# Reading an interface one replacement at a time: a nanobody against a LacI-family regulator

The target is a LacI-family transcriptional regulator from Salmonella enterica, a member of a family of DNA-binding proteins that control gene expression; the sequence shown may be only one domain of it. The binder is a nanobody, a single antibody domain that usually reaches its target through three loops, CDR1, CDR2 and CDR3. Both chains are numbered sequentially from their first residue, so the nanobody numbers do not follow an antibody scheme.

Target sequence: MDLTPTPLDMLVGFSHEKVGQATGEYLLSKGYRRPGLLWTADRRAAQRKQGLCSVLQRHAIHAVPQVDVPLPASLSLGRSGLSQLFDEGTFDVIVCSSDTLAQGAMMEAESRGCASRMI
Starting nanobody: EVQLVESGGGLVQAGGSLRLSCVASGITIGGNQMAWYRQPPGNERDWVATIYGRSTSYADSVKGRFTVSRDNAKNTLYLQMNSLEPEDTATYYCWDFDNDIWGQGTLVTVSS

The predicted pose of the binder on its target:
Amino acid sequence: MDLTPTPLDMLVGFSHEKVGQATGEYLLSKGYRRPGLLWTADRRAAQRKQGLCSVLQRHAIHAVPQVDVPLPASLSLGRSGLSQLFDEGTFDVIVCSSDTLAQGAMMEAESRGCASRMI
Amino acid sequence: EVQLVESGGGLVQAGGSLRLSCVASGITIGGNQMAWYRQPPGNERDWVATIYGRSTSYADSVKGRFTVSRDNAKNTLYLQMNSLEPEDTATYYCWDFDNDIWGQGTLVTVSS
């Protein structure tokens, strides 16, 4: 999803893959090494995932547990998606492709008393 | 004392199979990101396979032939290698990414 608060923030040729790369670089700069992904099935999100995973792979993180959810995103999909993701492993950060998924995931994490971070 | 010890290497004919083991002591490998790397003679270490929780990932060169797994009760990481080729000849290392600990390696030689 593009964030376009003003015309100057939306440039022709904006790369969702580069946004994903920046996200991966940020995670690594903060010391996160155990990411899990909660992701929507749209083209822009897929481009961000590709960028994110390419950075992680360059830093030897080759396996990234993930849950893909159908559109449209919802709080309930965020909750159920996080629950499914926690069945697959333990994480130091959860990366969500949309704010709605992140909100639902945070609700589920809080109900479990989890310390994981959402990005 | 924390260590990873690989075993199961040896000489095998092309088309054969081997199962490598990596036993951890002094740490619990649990759900850690664990990986196998290999170093062919005269080359750099190349990534082979990773396991993290239930998720696995493989280098293109080994997909469909190698399987990484672990047994948490035995604190052991495995690499099942099938349909071995001479190009698989290397020293195989296990790596605990989370703790940045390497094993000492086990040599696999695949003869034609």
């Amino acid at each position: 999803m593009d964030l376009t608060p003003t015309p100057l923030d939306m440039l022709v040729g904006f790369s969702h893959e580069k946004v994903g790369q920046a996200t991966g670089e940020y995670l690594l700069s903060k010391g996160y090494r155990r990411p899990g992904l909660l992701w929507t099935a749209d083209r822009r999100a897929a481009q961000r995932k590709q960028g994110l995973c390419s950075v992680l792979q360059r830093h030897a993180i080759h396996a990234v547990p993930q849950v893909d959810v159908p559109l449209p995103a919802s709080l309930s999909l965020g909750r159920s998606g996080l629950s499914q993701l926690f069945d697959e492993g333990t994480f130091d950060v959860i990366v969500c492709s949309s704010d709605t998924l992140a909100q639902g995931a945070m609700m589920e994490a809080e109900s479990r008393g989890c310390a994981s971070r959402m990005i | 004392e924390v260590q990873l010890v690989e075993s199961g290497g040896g000489l095998v004919q092309a088309g054969g199979s081997l199962r490598l083991s990596c036993v951890a002591s002094g740490i619990t490998i649990g759900g850690n990101q664990m990986a196998w790397y290999r170093q062919p003679p005269g080359n750099e270490r190349d990534w082979v396979a990773t396991i993290y929780g239930r998720s696995t990932s493989y280098a293109d060169s080994v997909k469909g032939r190698f399987t990484v797994s672990r047994d948490n009760a035995k604190n052991t990481l495995y690499l099942q290698m099938n349909s071995l080729e001479p190009e698989d000849t290397a020293t195989y290392y296990c790596w605990d990414f989370d703790n940045d600990i390497w094993g000492q390696g086990t040599l696999v030689t695949v003869s034609s």

The site lies mostly on target loops: Arg33 and Arg34, the run from Ala60 to Pro65, and Gly89 to Phe91. Pro35 and Gln66 sit in neighbouring strands, and Glu88 lies in a helix. The surface therefore mixes positive charge, one negative charge, exposed backbone and nonpolar patches.

Nothing here is measured: the structures are computed, and the effect of each change is inferred from how favourably a structure prediction model rates the resulting interface. Each mutant is compared with the baseline, the best design so far, and takes its place only if it ranks better.

## Gly30Arg

The first replacement is in CDR1, where glycine gives way to the long, positively charged arginine. In the starting design the model finds no docking it trusts, so no contacts can be assigned to Gly30.

The mutant ranks far better and becomes the baseline. Yet Arg30 itself makes no lasting contact with the target in the new model. The contacts do not explain the gain, and it would be a mistake to credit arginine with a bond that is not there.

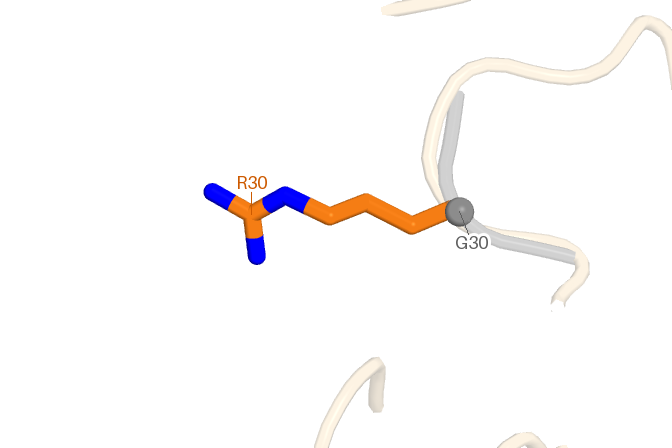
Close-up of Gly30Arg, with the old binder laid onto the new pose, the old side chain in gray and the new one in orange; target residues would be blue, but none is close enough to be drawn. Each close-up shows one of several predicted models, with close polar atoms joined by dashes; only those that persist from model to model count as bonds in the text.

## Ser57Val with Asp98Glu

Two replacements come together. In CDR2, Ser57 uses its side chain to hydrogen-bond to the backbone of the target's His62, and it also rests against His62 and Ala63. In CDR3, Asp98 lies against the target's Arg34. Valine is nonpolar; glutamate keeps the negative charge on a longer side chain.

This mutant is predicted to impair binding severely, and the baseline stands. The model loses its defined docking, so there are no new contacts to read. Valine cannot make serine's hydrogen bond, which may contribute, but the pair does not show which replacement does the damage.

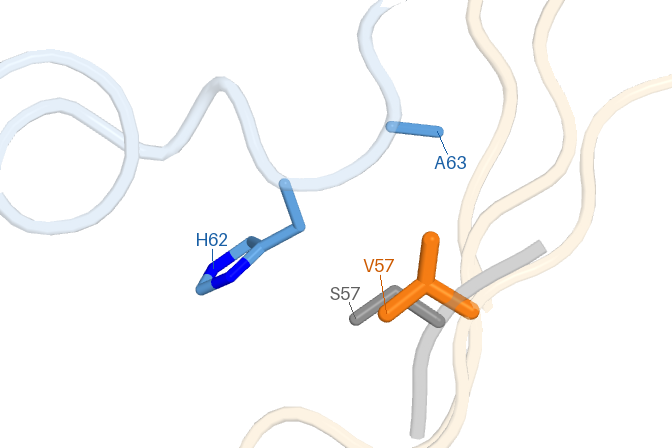
Close-up of Ser57Val, with the target's His62 and Ala63 drawn.

## Tyr52Gln

Tyr52, in CDR2, touches much of the site. Its side chain hydrogen-bonds to the backbone of the target's Arg34 and Thr90, and it packs against Arg34, Ala63, Pro65 and Phe91. Glutamine is polar and can still hydrogen-bond, but it has no aromatic ring.

The replacement is predicted to be very harmful, and the baseline is unchanged. No reliable docking remains. Because glutamine keeps some hydrogen-bonding ability, the likelier loss is the broad aromatic surface that covers the target's nonpolar residues.

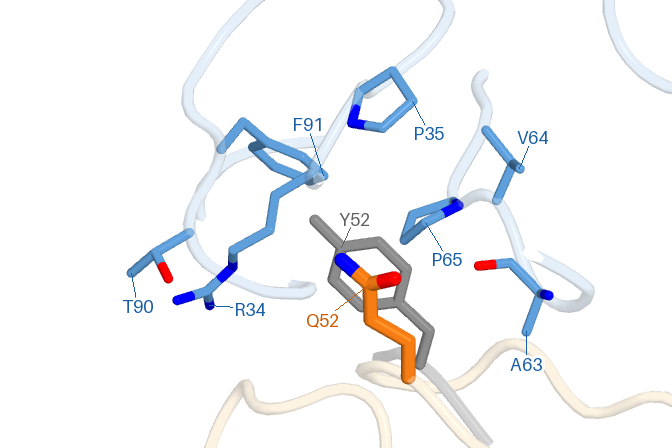
Close-up of Tyr52Gln, with the target's Arg34, Pro35, Ala63, Val64, Pro65, Thr90 and Phe91 drawn.

## Ser55Thr

Ser55 is also in CDR2, where it only grazes the target's Ala63, Val64 and Pro65. Threonine keeps the hydroxyl group and adds a methyl.

The mutant is predicted to improve binding, and Thr55 is carried forward. The new side chain now sits firmly against Pro65. A plausible reason is that the added methyl gives this nonpolar patch a little more to press on.

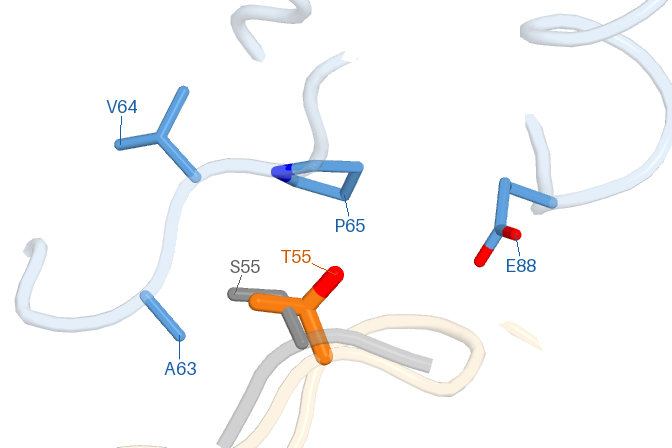
Close-up of Ser55Thr, with the target's Ala63, Val64, Pro65 and Glu88 drawn.

## Tyr52Phe with Phe97Gly

Position 52 is changed again, this time with a CDR3 residue. Tyr52 still has the hydrogen bonds and packing described above. Phe97 packs against the target's Arg33, Ala60 and Ile61. Phenylalanine keeps the ring of tyrosine without its hydroxyl; glycine removes the side chain at 97 altogether.

This double mutant is a better predicted binder, and both replacements enter the baseline. Phe52 loses the hydrogen bonds but still covers Arg34, Ala63, Pro65 and Phe91, and now Thr90 as well. Gly97 makes only slight contact with Arg34. Elsewhere, the binder's Gly31 forms backbone hydrogen bonds with Thr90 and Gln33 packs on Arg34, while Trp95 leaves Ala60. The retained ring fits the result, but the gain belongs to the pair and cannot be divided.

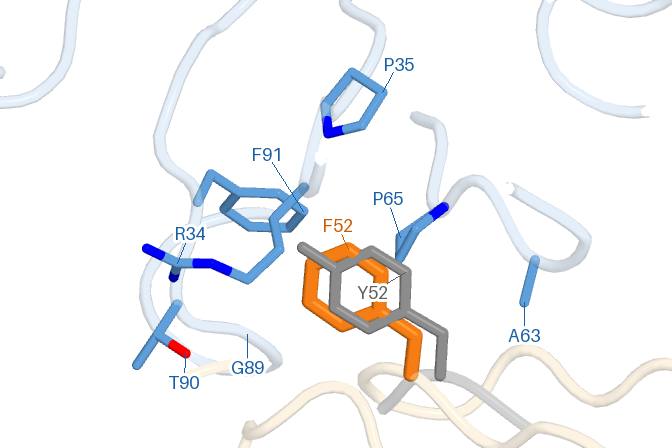
Close-up of Tyr52Phe, with the target's Arg34, Pro35, Ala63, Pro65, Gly89, Thr90 and Phe91 drawn.

## Phe52Glu with Arg54Tyr

Both replacements are in CDR2. Phe52 covers the target's Arg34, Ala63, Pro65, Thr90 and Phe91, while Arg54 packs against Glu88. Glutamate brings a negative charge and no ring to 52; tyrosine takes an aromatic ring to 54 and removes the positive charge.

The mutant ranks far worse, so Phe52 and Arg54 stay. The docking is no longer defined. A charged side chain is probably a poor substitute for a ring among residues such as Pro65 and Phe91, though the contribution of Arg54Tyr remains unknown.

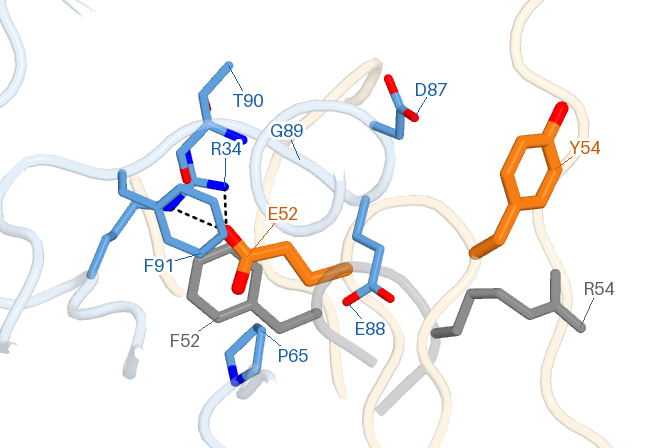
Close-up of Phe52Glu and Arg54Tyr, with the target's Arg34, Pro65, Asp87, Glu88, Gly89, Thr90 and Phe91 drawn.

## Gly53Leu

Between those two positions lies Gly53, which just brushes the target's Pro65 and Glu88. Leucine adds a sizeable nonpolar side chain.

Affinity is expected to be enhanced, and Leu53 joins the baseline. It packs against Pro65, Glu88, Gly89 and Phe91. Trp95 returns to Ala60, and the backbone of Gly31 now hydrogen-bonds to Arg34 instead of Thr90, while Gln33 gives up its packing on Arg34. The likely benefit is the nonpolar surface leucine offers to Pro65 and Phe91.

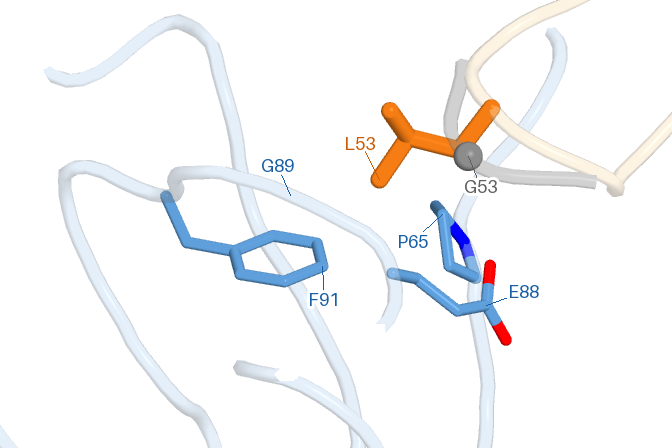
Close-up of Gly53Leu, with the target's Pro65, Glu88, Gly89 and Phe91 drawn.

## Ser57Thr

Here Ser57 changes alone. It still hydrogen-bonds through its side chain to the backbone of His62 and packs on His62 and Ala63. Threonine is slightly larger and keeps the hydroxyl.

The replacement is predicted to be harmless, with about the same rank; the baseline keeps serine. Thr57 reproduces every listed contact, which suggests that the shared hydroxyl matters more here than the additional methyl.

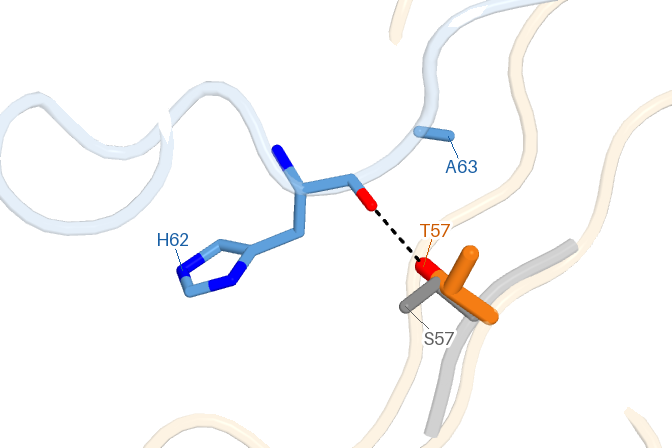
Close-up of Ser57Thr, with the target's His62 and Ala63 drawn.

## Phe52Val

Phe52 packs on the target's Arg34, Ala63, Pro65 and Phe91 in the current baseline. Valine is also nonpolar, but smaller and not aromatic.

Affinity is expected to be greatly reduced, and phenylalanine remains. Val52 reaches only Ala63 and Pro65. Nearby, Gln33 loses its side-chain hydrogen bond to the backbone of Arg33, and Ser57 no longer packs on His62. Being nonpolar is apparently not enough; valine seems too small to cover this surface.

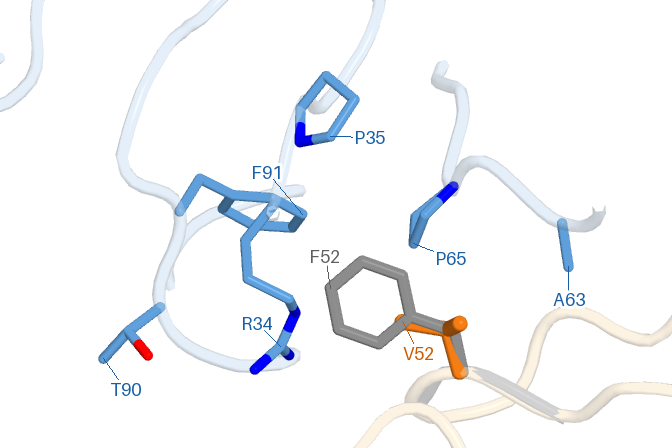
Close-up of Phe52Val, with the target's Arg34, Pro35, Ala63, Pro65, Thr90 and Phe91 drawn.

## Thr50Ile

Thr50, at the start of CDR2, packs against the target's Ala63. Isoleucine is bulkier and lacks the hydroxyl.

This mutant is a poorer predicted binder, and threonine is kept. Ile50 gains packing on His62 while holding Ala63, but Ser57 loses its packing on both. The extra bulk may unsettle its neighbour, so a contact gained at one position can cost contacts at another.

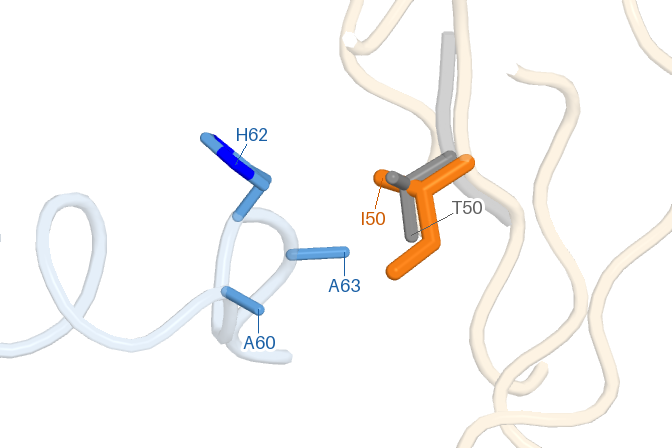
Close-up of Thr50Ile, with the target's Ala60, His62 and Ala63 drawn.

## Gln33Glu

In CDR1, the side chain of Gln33 hydrogen-bonds to the backbone of the target's Arg33. Glutamate is nearly the same size but negatively charged.

Binding is predicted to be badly impaired, and Gln33 stays. The model can no longer place the binder with confidence. With two target arginines nearby, a negative charge might have been expected to help, so simple charge attraction does not account for the result.

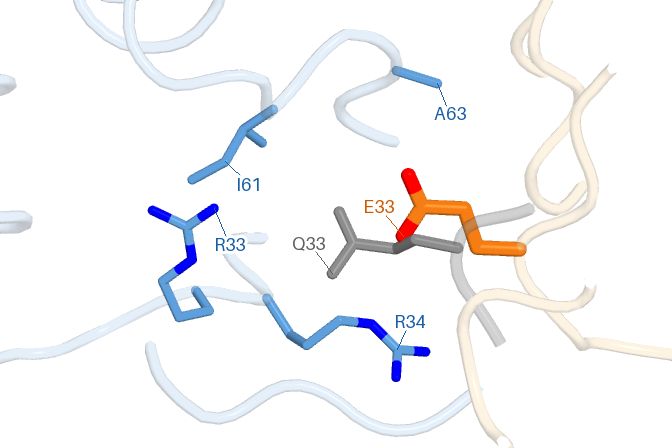
Close-up of Gln33Glu, with the target's Arg33, Arg34, Ile61 and Ala63 drawn.

## Ser57Gly with Trp95Asp

Ser57 is paired here with Trp95 in CDR3. Ser57 contacts His62 and Ala63 as before, and Trp95 packs against Ala60. Glycine has no side chain to offer; aspartate swaps a large aromatic ring for a small negative charge.

The mutant ranks far worse and is not carried forward. Gly57 only skims His62, and Asp95 has no stable contact with the target. Phe52 also loses Ala63, and Arg54 loses Glu88. Both replacements remove side-chain surface, a likely source of the loss, but their shares cannot be separated.

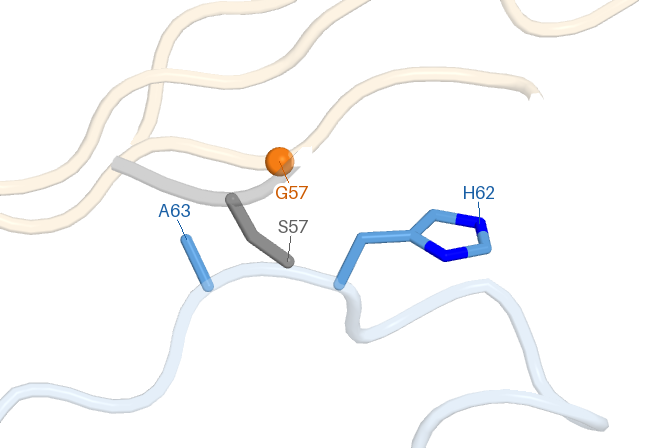
Close-up of Ser57Gly, with the target's His62 and Ala63 drawn.

## Trp95Tyr with Asp98Glu

Both replacements are in CDR3. Trp95 packs on the target's Ala60, and Asp98 forms a salt bridge with Arg34. Tyrosine is aromatic but smaller than tryptophan; glutamate is longer than aspartate with the same charge.

The pair is predicted to be harmful, and the baseline keeps Trp95 and Asp98. Tyr95 holds no stable target contact, whereas Glu98 keeps the salt bridge and also packs on Arg34. The contacts point towards the loss at 95, but without either replacement alone this remains a suspicion.

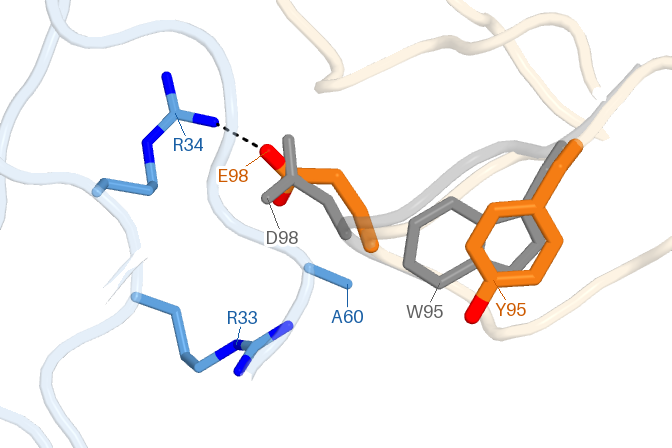
Close-up of Asp98Glu and Trp95Tyr, with the target's Arg33, Arg34 and Ala60 drawn.

## Gln33Leu

Gln33 still hydrogen-bonds through its side chain to the backbone of Arg33. Leucine is of broadly similar size, but nonpolar.

The replacement is predicted to be very harmful, leaving the baseline as it was. Leu33 makes only faint contact with Arg33, Arg34, Ala60 and Ile61. Its side chain cannot hydrogen-bond, which probably leaves glutamine's role unfilled.

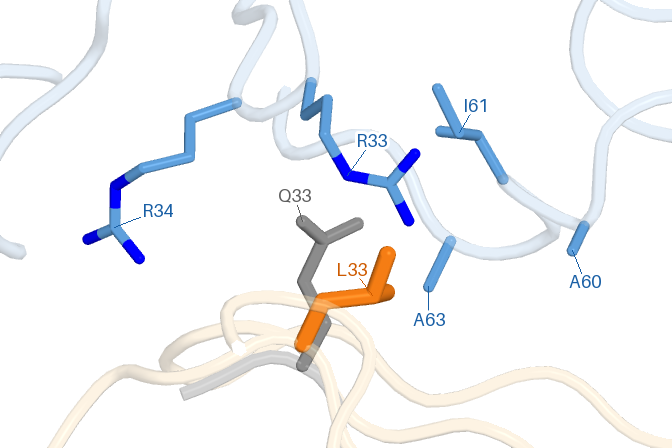
Close-up of Gln33Leu, with the target's Arg33, Arg34, Ala60, Ile61 and Ala63 drawn.

## Phe52Tyr with Arg54His

Tyrosine returns to position 52, accompanied by histidine at 54. Phe52 packs on Arg34, Ala63, Pro65 and Phe91; Arg54 packs on Glu88.

This double mutant ranks far worse, and neither replacement is kept. Tyr52 hydrogen-bonds to the backbone of Thr90 but packs only on Arg34 and Pro65, and His54 scarcely meets Glu88. Gln33 shifts its hydrogen bond from the backbone of Arg33 to that of His62. The lost packing may outweigh the added polar contact, but the pair leaves the cause open.

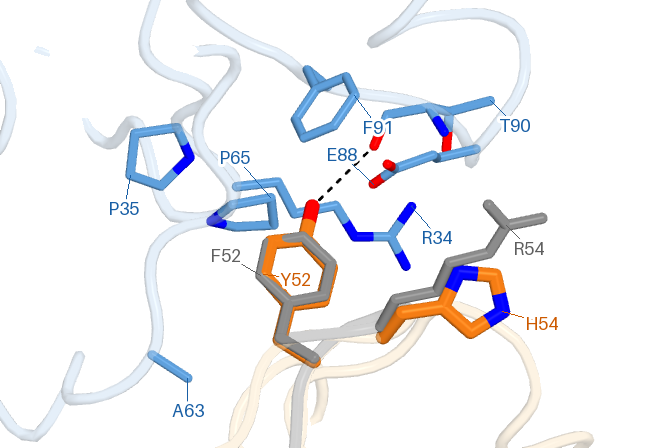
Close-up of Phe52Tyr and Arg54His, with the target's Arg34, Pro35, Ala63, Pro65, Glu88, Thr90 and Phe91 drawn.

## Arg54Lys

Arg54 now changes alone. It packs against Glu88, and lysine preserves its positive charge.

The mutant ranks about level with the baseline, which keeps arginine. Lys54 also packs on Glu88, so the similar charge and reach probably explain the small effect.

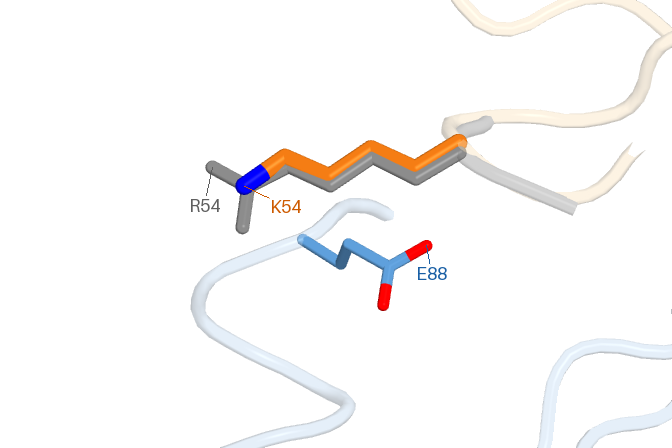
Close-up of Arg54Lys, with the target's Glu88 drawn.

## Arg54Glu

The same arginine, still packed on Glu88, is replaced by glutamate, which reverses its charge.

Predicted binding is essentially unchanged, and Arg54 remains in the baseline. Glu54 only lightly touches Glu88. Two like charges would not be expected to attract, so the contact at 54 seems to contribute little.

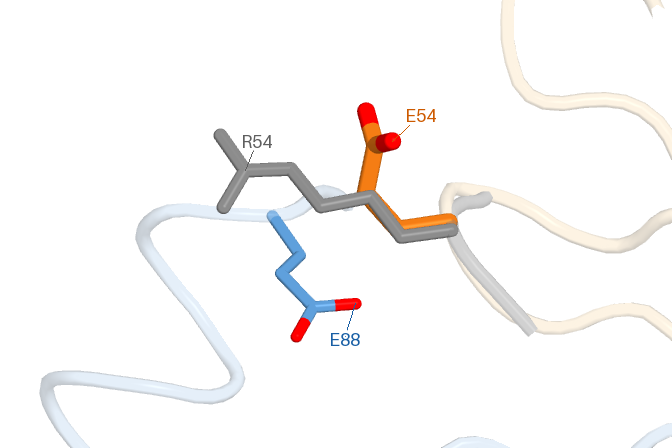
Close-up of Arg54Glu, with the target's Glu88 drawn.

## The final design

The best-ranked design is the baseline that emerged from Gly53Leu. It carries Arg30, Phe52, Leu53, Thr55 and Gly97, and ranks far better than the start.

Final nanobody: EVQLVESGGGLVQAGGSLRLSCVASGITIRGNQMAWYRQPPGNERDWVATIFLRTTSYADSVKGRFTVSRDNAKNTLYLQMNSLEPEDTATYYCWDGDNDIWGQGTLVTVSS

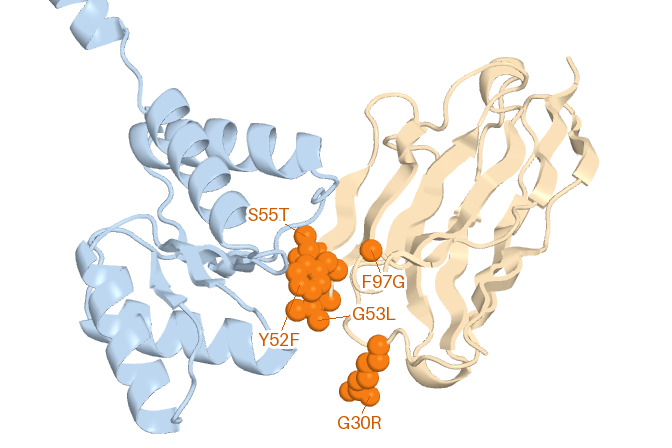
The whole final complex, with the target in pale blue, the binder in pale orange and the side chains that differ from the start as orange spheres.

## What this target wants from a binder

The predictions favor a CDR2 that covers the target's nonpolar patch. Position 52 wants a large aromatic side chain: glutamine and valine each fail alone. Phenylalanine is the best-supported choice, although tyrosine also serves in the early baselines and its later failure comes with Arg54His. Leucine at 53 and threonine at 55 add useful packing around Pro65.

Polar side chains matter beside that patch. Glutamine at 33 is favored over both glutamate and leucine. At 57, serine and threonine perform alike, while valine and glycine appear only in failing pairs; a small hydroxyl-bearing residue is the safer choice. Threonine at 50 is preferred to the bulkier isoleucine.

In CDR3, keeping Trp95 against Ala60 and Asp98 beside Arg34 is sensible, but their replacements were only tested in pairs, so the evidence is weaker. Position 54 tolerates lysine or glutamate, and is a poor place to seek large gains. Arginine at 30 is strongly favored for reasons the contacts do not reveal, and glycine at 97 is supported only together with Phe52.

The main things to avoid are losing the ring at 52, altering the polar side chain at 33, and adding bulk at 50. These are lessons about predicted binding; whether any of these designs binds in reality remains unknown.